# An antibody Fv against an archaeal HTH bat-type domain

The target, an HTH bat-type domain-containing protein from Nitrososphaerota: MVTEKDESTLLLTFLHNMGYVDEERAVEVGELSAALDLDTERVEEILRRLESDGYVARTRQRGGMVSFYLTGKGVIRVCSIYT

The starting Fv: VH: QVQLQESGGGLVQPRGSLKLSCAASGFTLSGSLLNWVRQAPGKGLEWVARIVYADGVYATYYADSVRDRFTISRDDSQSMLYLQMNNLKTEDTGIYYCVRRVSLWDPNYWGQGTTLTVSS VL: DIQLTQSPSSLAVSAGEKVTMNCKSSQNSPLFILLNILLAWYRQKPGQSPKLLIYWASNRLSGVPDRFTGSGSGTDFTLTISSVQAEDLAVYYCKQYLFPTTFGGGTKLEIK

This is the structural model for those sequences.
């Protein structure tokens, strides 16, 4: 059972360390894909899981693409992994 | 079975042009991130270019050494990745690989490489 | 851009000996946690394309023998082969995934 996600931890840590931590500081899926060298479909899959768990939230700027940022719960999660 | 096959390498004079192709099979190109990586004779690996498709937009990225001279593109309907190389220099000589990464713990998929030689 | 410096550039050992090679990142910032996650090791045997061995600095890809061990944190990473075999003749590269992706210069391993 290859479940819990090394990739989820990577994505959470990346969002935290790059400062994508509120609606004004959100990042598009394509930019995440390019930055992490991961397929867009894979990034979207991980983000949906993290959103379902309350660690990330989505936003859309006027006419823009869907973007994601780390919630307060997500910040706590990253800190617990680091600690 | 995921397979990547490069073609189009050859001998070109400095300042010449050449277009490399990479045929992909065993996966859908849409939603994939694709790279070109090169290796000069007897030297290490150098990332060259990356293309990603998300939300109807292609985003392309280049190493500084090739920016403004190389253009990465793809044709998802034909499952092809391309690298247009213009104003070639002798330092562009090497083996060019197309590379796909699915996830951090899956094997990266590399083609067999195609050789470019830029020589007077 | 993050530069990766590998050492030594080459070495030769007898079969059965232990080998350690190093990869040092130029990044000194808080991003070192990401480097633990984003650092990989590849093996390129003569005449072949590179193959992934280790991801996340220390996780072996399925099918990689347990004589290969990745370790390190922050800016300093190592690949260790506990008992070198003839088939380990290759050039070994470290790679980091933060854009732009960069590779180390490689360590060539020869078997006497």

The site combines a helical face bearing L10, T13 and F14 with an acidic loop, D37-L38-D39, flanked by A34 and T40. Binder residues are marked HC (heavy chain) or LC (light chain) and numbered sequentially along each; unmarked residues are the target's. Every structure and binding effect described here is calculated, and none is measured. Each round modifies the parent, the best design so far.

## Round 1: HC S103P and LC L98M

HC S103 grazes E7 and L38, and LC L98 rests on F14. The variant underperforms in silico, with no reliable pose. Proline may distort CDR-H3, though the two changes cannot be separated.

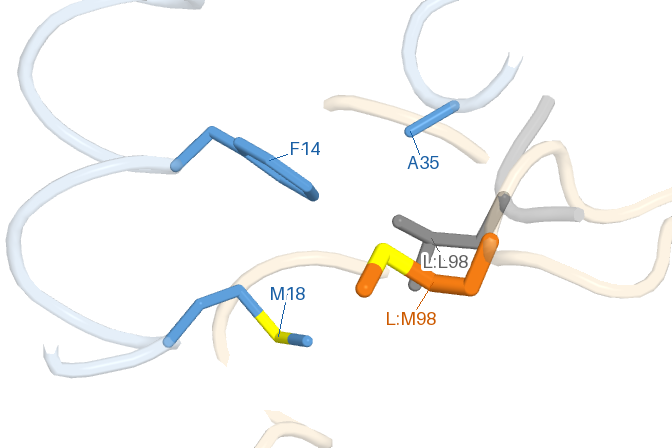
LC L98M beside target F14, M18 and A35, with the old side chain gray, the new one orange and target residues blue. Dashes in these pictures mark polar contacts in a single prediction; some don't hold up in repeat predictions, and the text doesn't count them.

## Round 2: HC L104M and LC L34Y

HC L104 packs against E7, L10 and L38, its backbone hydrogen-bonding to E7; LC L34 covers T13, F14 and N17. In silico, the pair matches the parent. Methionine, similarly hydrophobic, keeps leucine's contacts, while tyrosine moves to Y82, which LC I33 leaves.

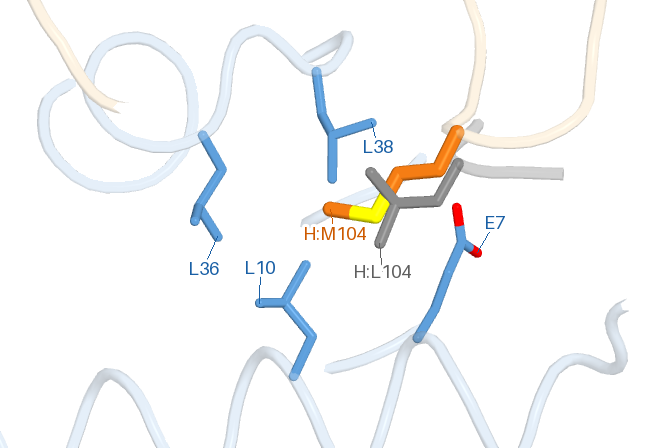
HC L104M with target E7, L10, L36 and L38.

## Round 3: HC R101T

HC R101 forms a salt bridge with D37, as do HC R50 and LC K95. This change outperforms the parent by a wide margin in silico and is carried forward. Threonine hydrogen-bonds to D37, and its backbone pairs with that of D39. Packing also appears at G30, A34 and M65. Probably a short polar residue relieves the crowding of positive charges and lets the heavy chain settle closer.

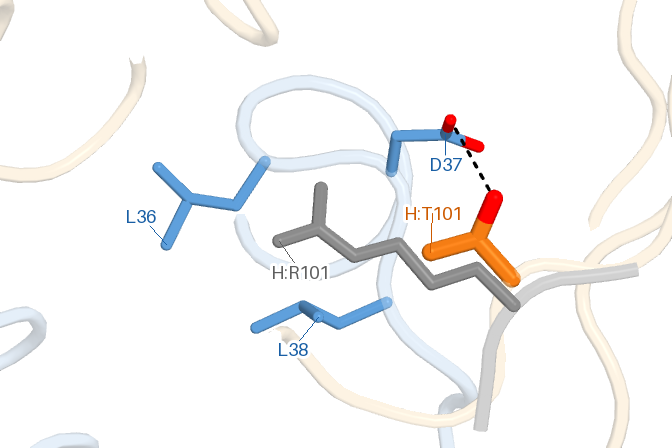
HC R101T with target L36, D37 and L38.

## Round 4: HC A54R

HC A54, in CDR-H2, brushes G30, T40 and M65. With arginine, the design underperforms heavily in silico. A salt bridge to E31 forms, but HC G31 loses its backbone hydrogen bonds to T40 and E41. The new ion pair seems to come at the expense of the neighboring loop's fit.

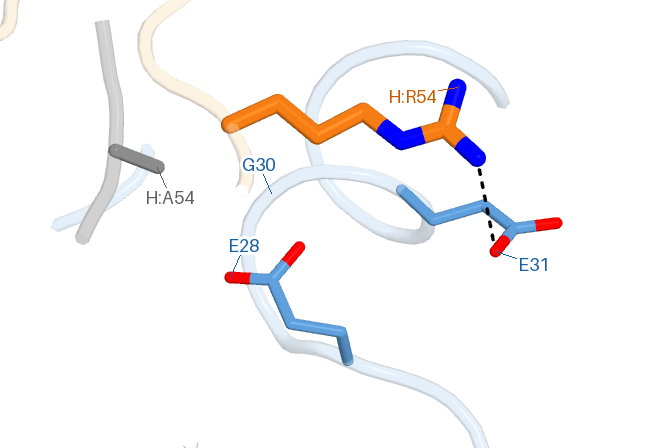
HC A54R with target E28, G30 and E31, the old binder laid onto the new pose.

## Round 5: HC G31S/W105Y and LC I37M/Y97T

HC G31 pairs with the backbone of T40 and E41, and HC W105 lies against V2, D6 and E7. LC I37 touches L10, and LC Y97 touches D37. The combination runs level with the parent in silico. Serine adds a hydrogen bond to E41, tyrosine adds one to R42, methionine reaches T13 and Y82, and threonine stays on D37. More contacts need not improve a design.

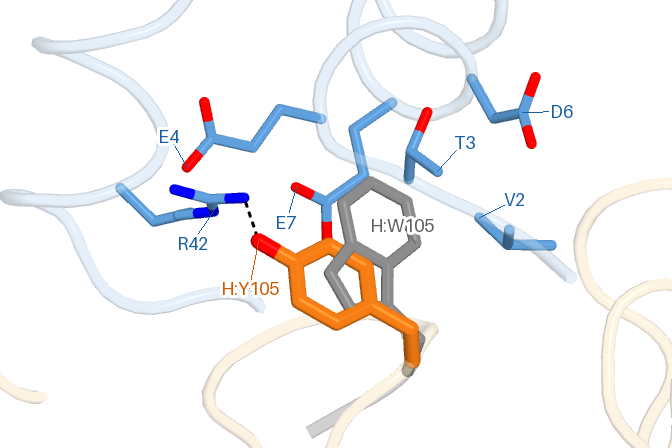
HC W105Y with target V2, T3, E4, D6, E7 and R42.

## Round 6: LC P100Q

LC P100 has no lasting contact with the target. Its replacement underperforms in silico. Glutamine makes none either, but LC F99 gains packing on F14 and M18, while HC L33 and HC R50 lose packing on A34 and D37, respectively. Proline may help by holding CDR-L3 in shape.

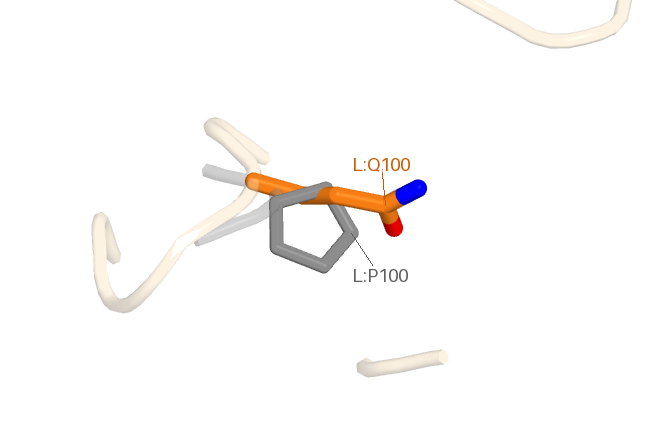
LC P100Q, with no target residue near enough to draw.

## Round 7: HC N35S and LC L38P

HC N35 hydrogen-bonds to D37, and LC L38 packs against L10 and L36. In silico, this pair underperforms severely and yields no dependable pose. Serine may be too short to reach D37, and proline may bend CDR-L1; either could be responsible.

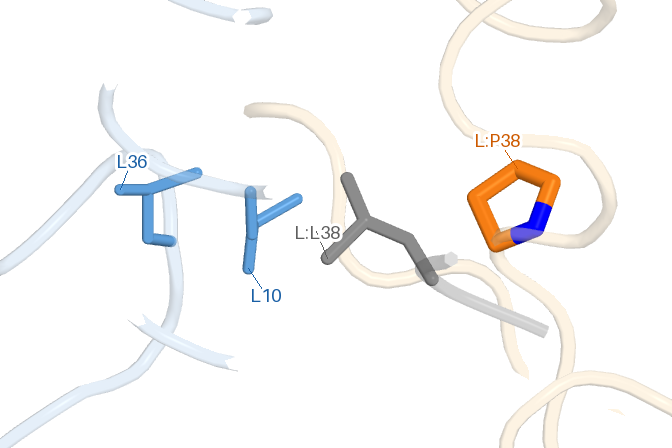
LC L38P with target L10 and L36.

## Round 8: HC N35K and LC L98Y

The changes replace HC N35, a partner of D37, and LC L98, which sits on F14. The variant greatly underperforms in silico, and its placement is uncertain. Both replacements of HC N35 accompany a lost pose, suggesting that asparagine's size and polarity matter, although neither is tested alone.

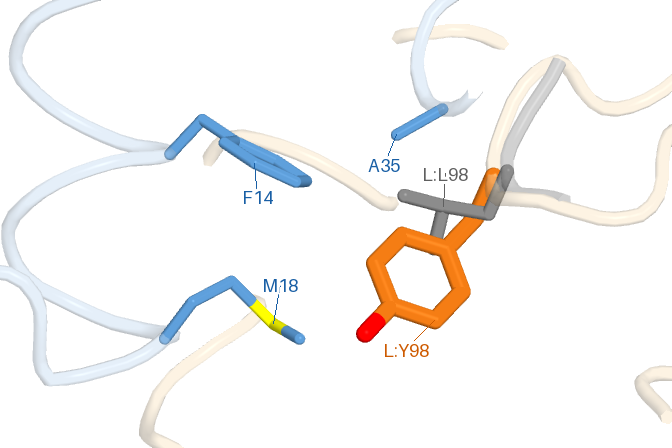
LC L98Y with target F14, M18 and A35, the variant laid onto the earlier pose.

## Round 9: HC A54G

This change removes the methyl group of HC A54, which lies lightly against G30, T40 and M65. The design underperforms sharply in silico. Glycine still skims T40 and M65, but the backbone bond between HC V102 and D39 disappears. Since both larger and smaller residues cost backbone bonds elsewhere, alanine probably helps set the register of the heavy-chain loops.

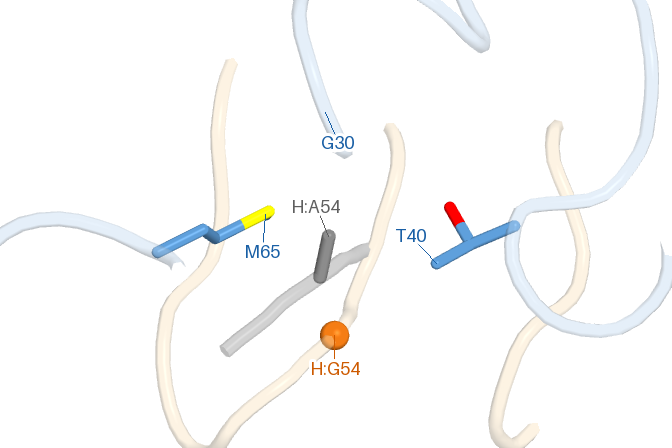
HC A54G with target G30, T40 and M65.

## Round 10: LC I33K

LC I33 packs against Y82. Lysine here underperforms by a large margin in silico. The pose changes, leaving lysine at the fringe of L36 and D37. A positive charge on this hydrophobic loop may favor a different, poorer arrangement.

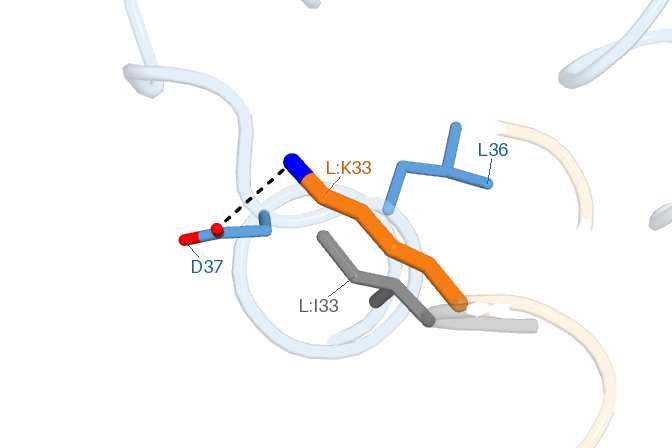
LC I33K with target L36 and D37, the old binder laid onto the new pose.

## Round 11: LC I37R/K95R

LC I37 contacts L10, and LC K95 pairs with the charge of D37. The double arginine variant underperforms drastically in silico, without a trustworthy pose. Charge against L10 or extra bulk beside D37 could each explain this.

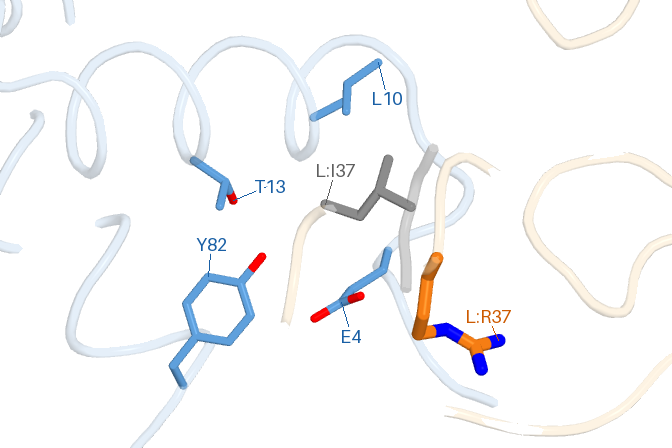
LC I37R with target E4, L10, T13 and Y82.

## Round 12: HC V52L and LC P30Q

HC V52 packs on G30, and LC P30 barely reaches N17. Together the changes outperform the parent in silico, and both are kept. Leucine spreads across G30, S33, A34 and T40, while glutamine remains peripheral. Better filling of this shallow surface is a plausible cause, though not an isolated one. The gain comes despite HC D55 approaching the like-charged E28 and two other residues losing packing on A34.

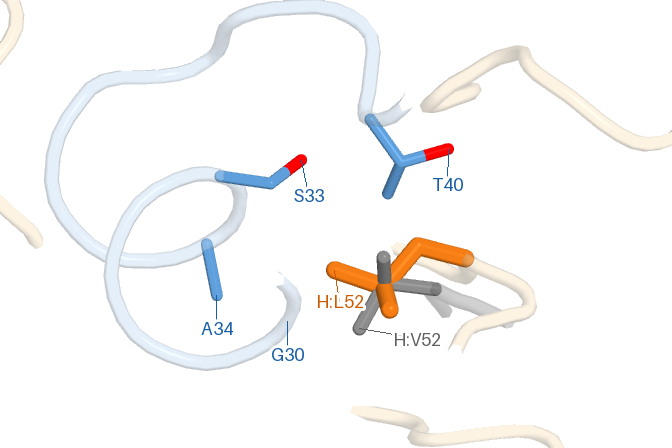
HC V52L with target G30, S33, A34 and T40.

## Round 13: HC S32A/W105T and LC I37M/N59T

HC S32 grazes D39 and T40, and HC W105 packs on D6 and E7. LC I37 touches L10 and T13, and LC N59 hydrogen-bonds to K5. This set outperforms in silico and becomes the parent. Methionine extends to Y82 and LC W56 gains L10, whereas alanine and both threonines make only faint contact. Broader hydrophobic packing may contribute, but LC I37M also appears in the neutral round 5, so it cannot take the credit alone.

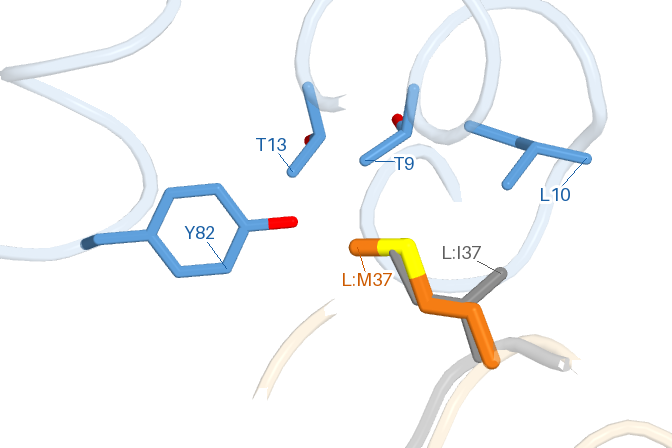
LC I37M with target T9, L10, T13 and Y82.

## Round 14: HC R100N/T105N and LC M37Y/T101K

HC R100 forms a salt bridge with D39, and LC M37 spans L10, T13 and Y82. HC T105 and LC T101 skim E7 and D37, respectively. In silico the variant underperforms steeply, and no convincing pose emerges. Removing the charged partner of D39 is one of several possible causes.

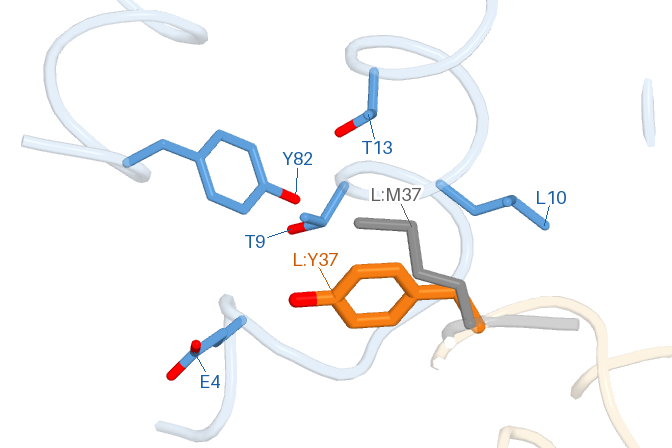
LC M37Y with target E4, T9, L10, T13 and Y82, the variant laid onto the earlier pose.

## Round 15: HC L104V and LC Y97S

HC L104 packs on L10 and L38 and bonds to E7 through its backbone; LC Y97 brushes A35, L36 and D37. Performance in silico is essentially unchanged. Valine keeps the backbone bond but loses the packing, and serine makes the same light contacts as tyrosine. A new salt bridge between HC D106 and R42 may compensate.

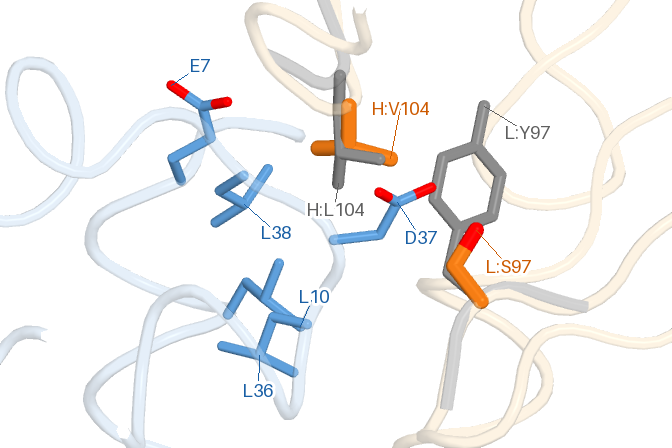
HC L104V and LC Y97S with target E7, L10, L36, D37 and L38.

## Round 16: HC Y53R and LC I33P/L34F/L98Y

HC Y53 lies lightly on T40. LC I33 contacts Y82, LC L34 covers T13, F14 and N17, and LC L98 meets F14. The variant ties with the parent in silico. Arginine's backbone bonds to T40, proline gives up Y82, phenylalanine preserves leucine's contacts, and tyrosine reaches both F14 and M18. This tolerance points toward HC N35K as the problem in round 8, and toward lysine itself, more than the lost Y82 contact, in round 10.

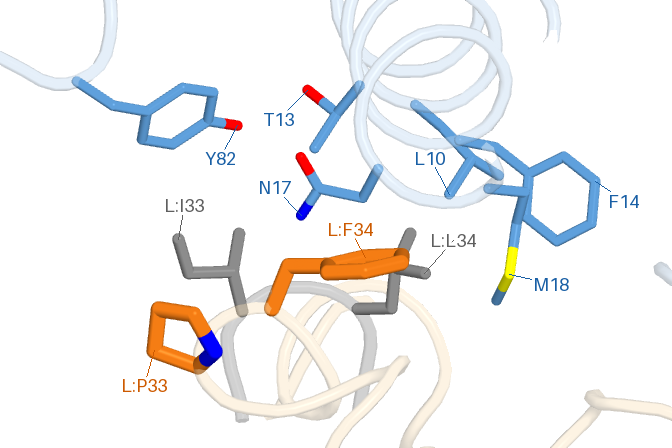
LC I33P/L34F with target L10, T13, F14, N17, M18 and Y82.

## Round 17: HC S103I/L104N and LC T59R/L98I

HC S103 hydrogen-bonds to E7 and touches R42, while HC L104 bonds to E7 and packs on L10 and L38. LC T59 grazes K5, and LC L98 rests on F14. These changes underperform in silico. HC I103 packs on V2, E7 and L38, and LC R59 forms a salt bridge with D6. However, both hydrogen bonds to E7 vanish, asparagine scarcely meets L10 and L38, and LC I98 leaves F14. Those losses probably outweigh the gains.

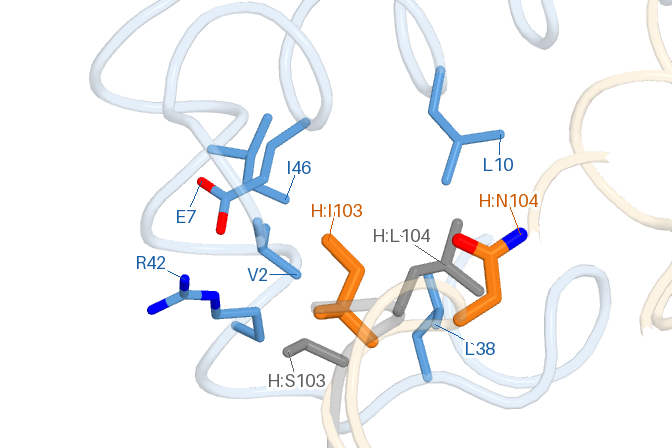
HC S103I/L104N with target V2, E7, L10, L38, R42 and I46.

## The resulting design

The best design, from round 13, carries HC S32A/V52L/R101T/W105T and LC P30Q/I37M/N59T. It far outperforms the starting Fv in silico, with a confidently predicted interface.

Its sequence: VH: QVQLQESGGGLVQPRGSLKLSCAASGFTLSGALLNWVRQAPGKGLEWVARILYADGVYATYYADSVRDRFTISRDDSQSMLYLQMNNLKTEDTGIYYCVRTVSLTDPNYWGQGTTLTVSS VL: DIQLTQSPSSLAVSAGEKVTMNCKSSQNSQLFILLNMLLAWYRQKPGQSPKLLIYWASTRLSGVPDRFTGSGSGTDFTLTISSVQAEDLAVYYCKQYLFPTTFGGGTKLEIK

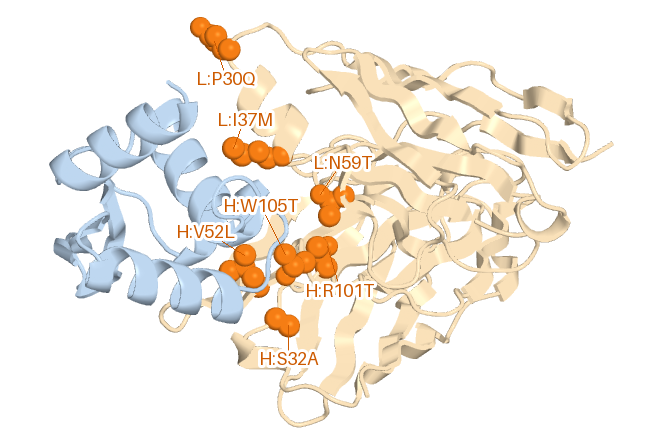
The final complex, with the target pale blue, the binder pale orange and side chains that differ from the start as orange spheres.

## What the target asks of a binder

The predictions favor an interface centered on the acidic loop. D37 takes salt bridges from HC R50 and LC K95 and hydrogen bonds from HC N35 and HC T101, where short, neutral threonine does much better than another arginine. D39 pairs with HC R100. Backbone bonds from HC G31, HC L33 and HC V102 secure the stretch from D39 to E41, while HC S103 and the backbone of HC L104 hold E7.

Around this polar core, the models favor hydrophobic side chains: HC L52 over G30 and A34, and HC L104 with LC L34, LC M37, LC L38 and LC L98 along L10, T13 and F14. Several of these positions accept other nonpolar or aromatic residues.

The predictions argue against placing positive charge on the hydrophobic CDR-L1, disturbing HC N35, or replacing HC A54 and LC P100, which seem to shape the loops despite making little or no contact. New salt bridges at the rim do not appear to repay the loss of hydrogen bonds that hold the loops on the target.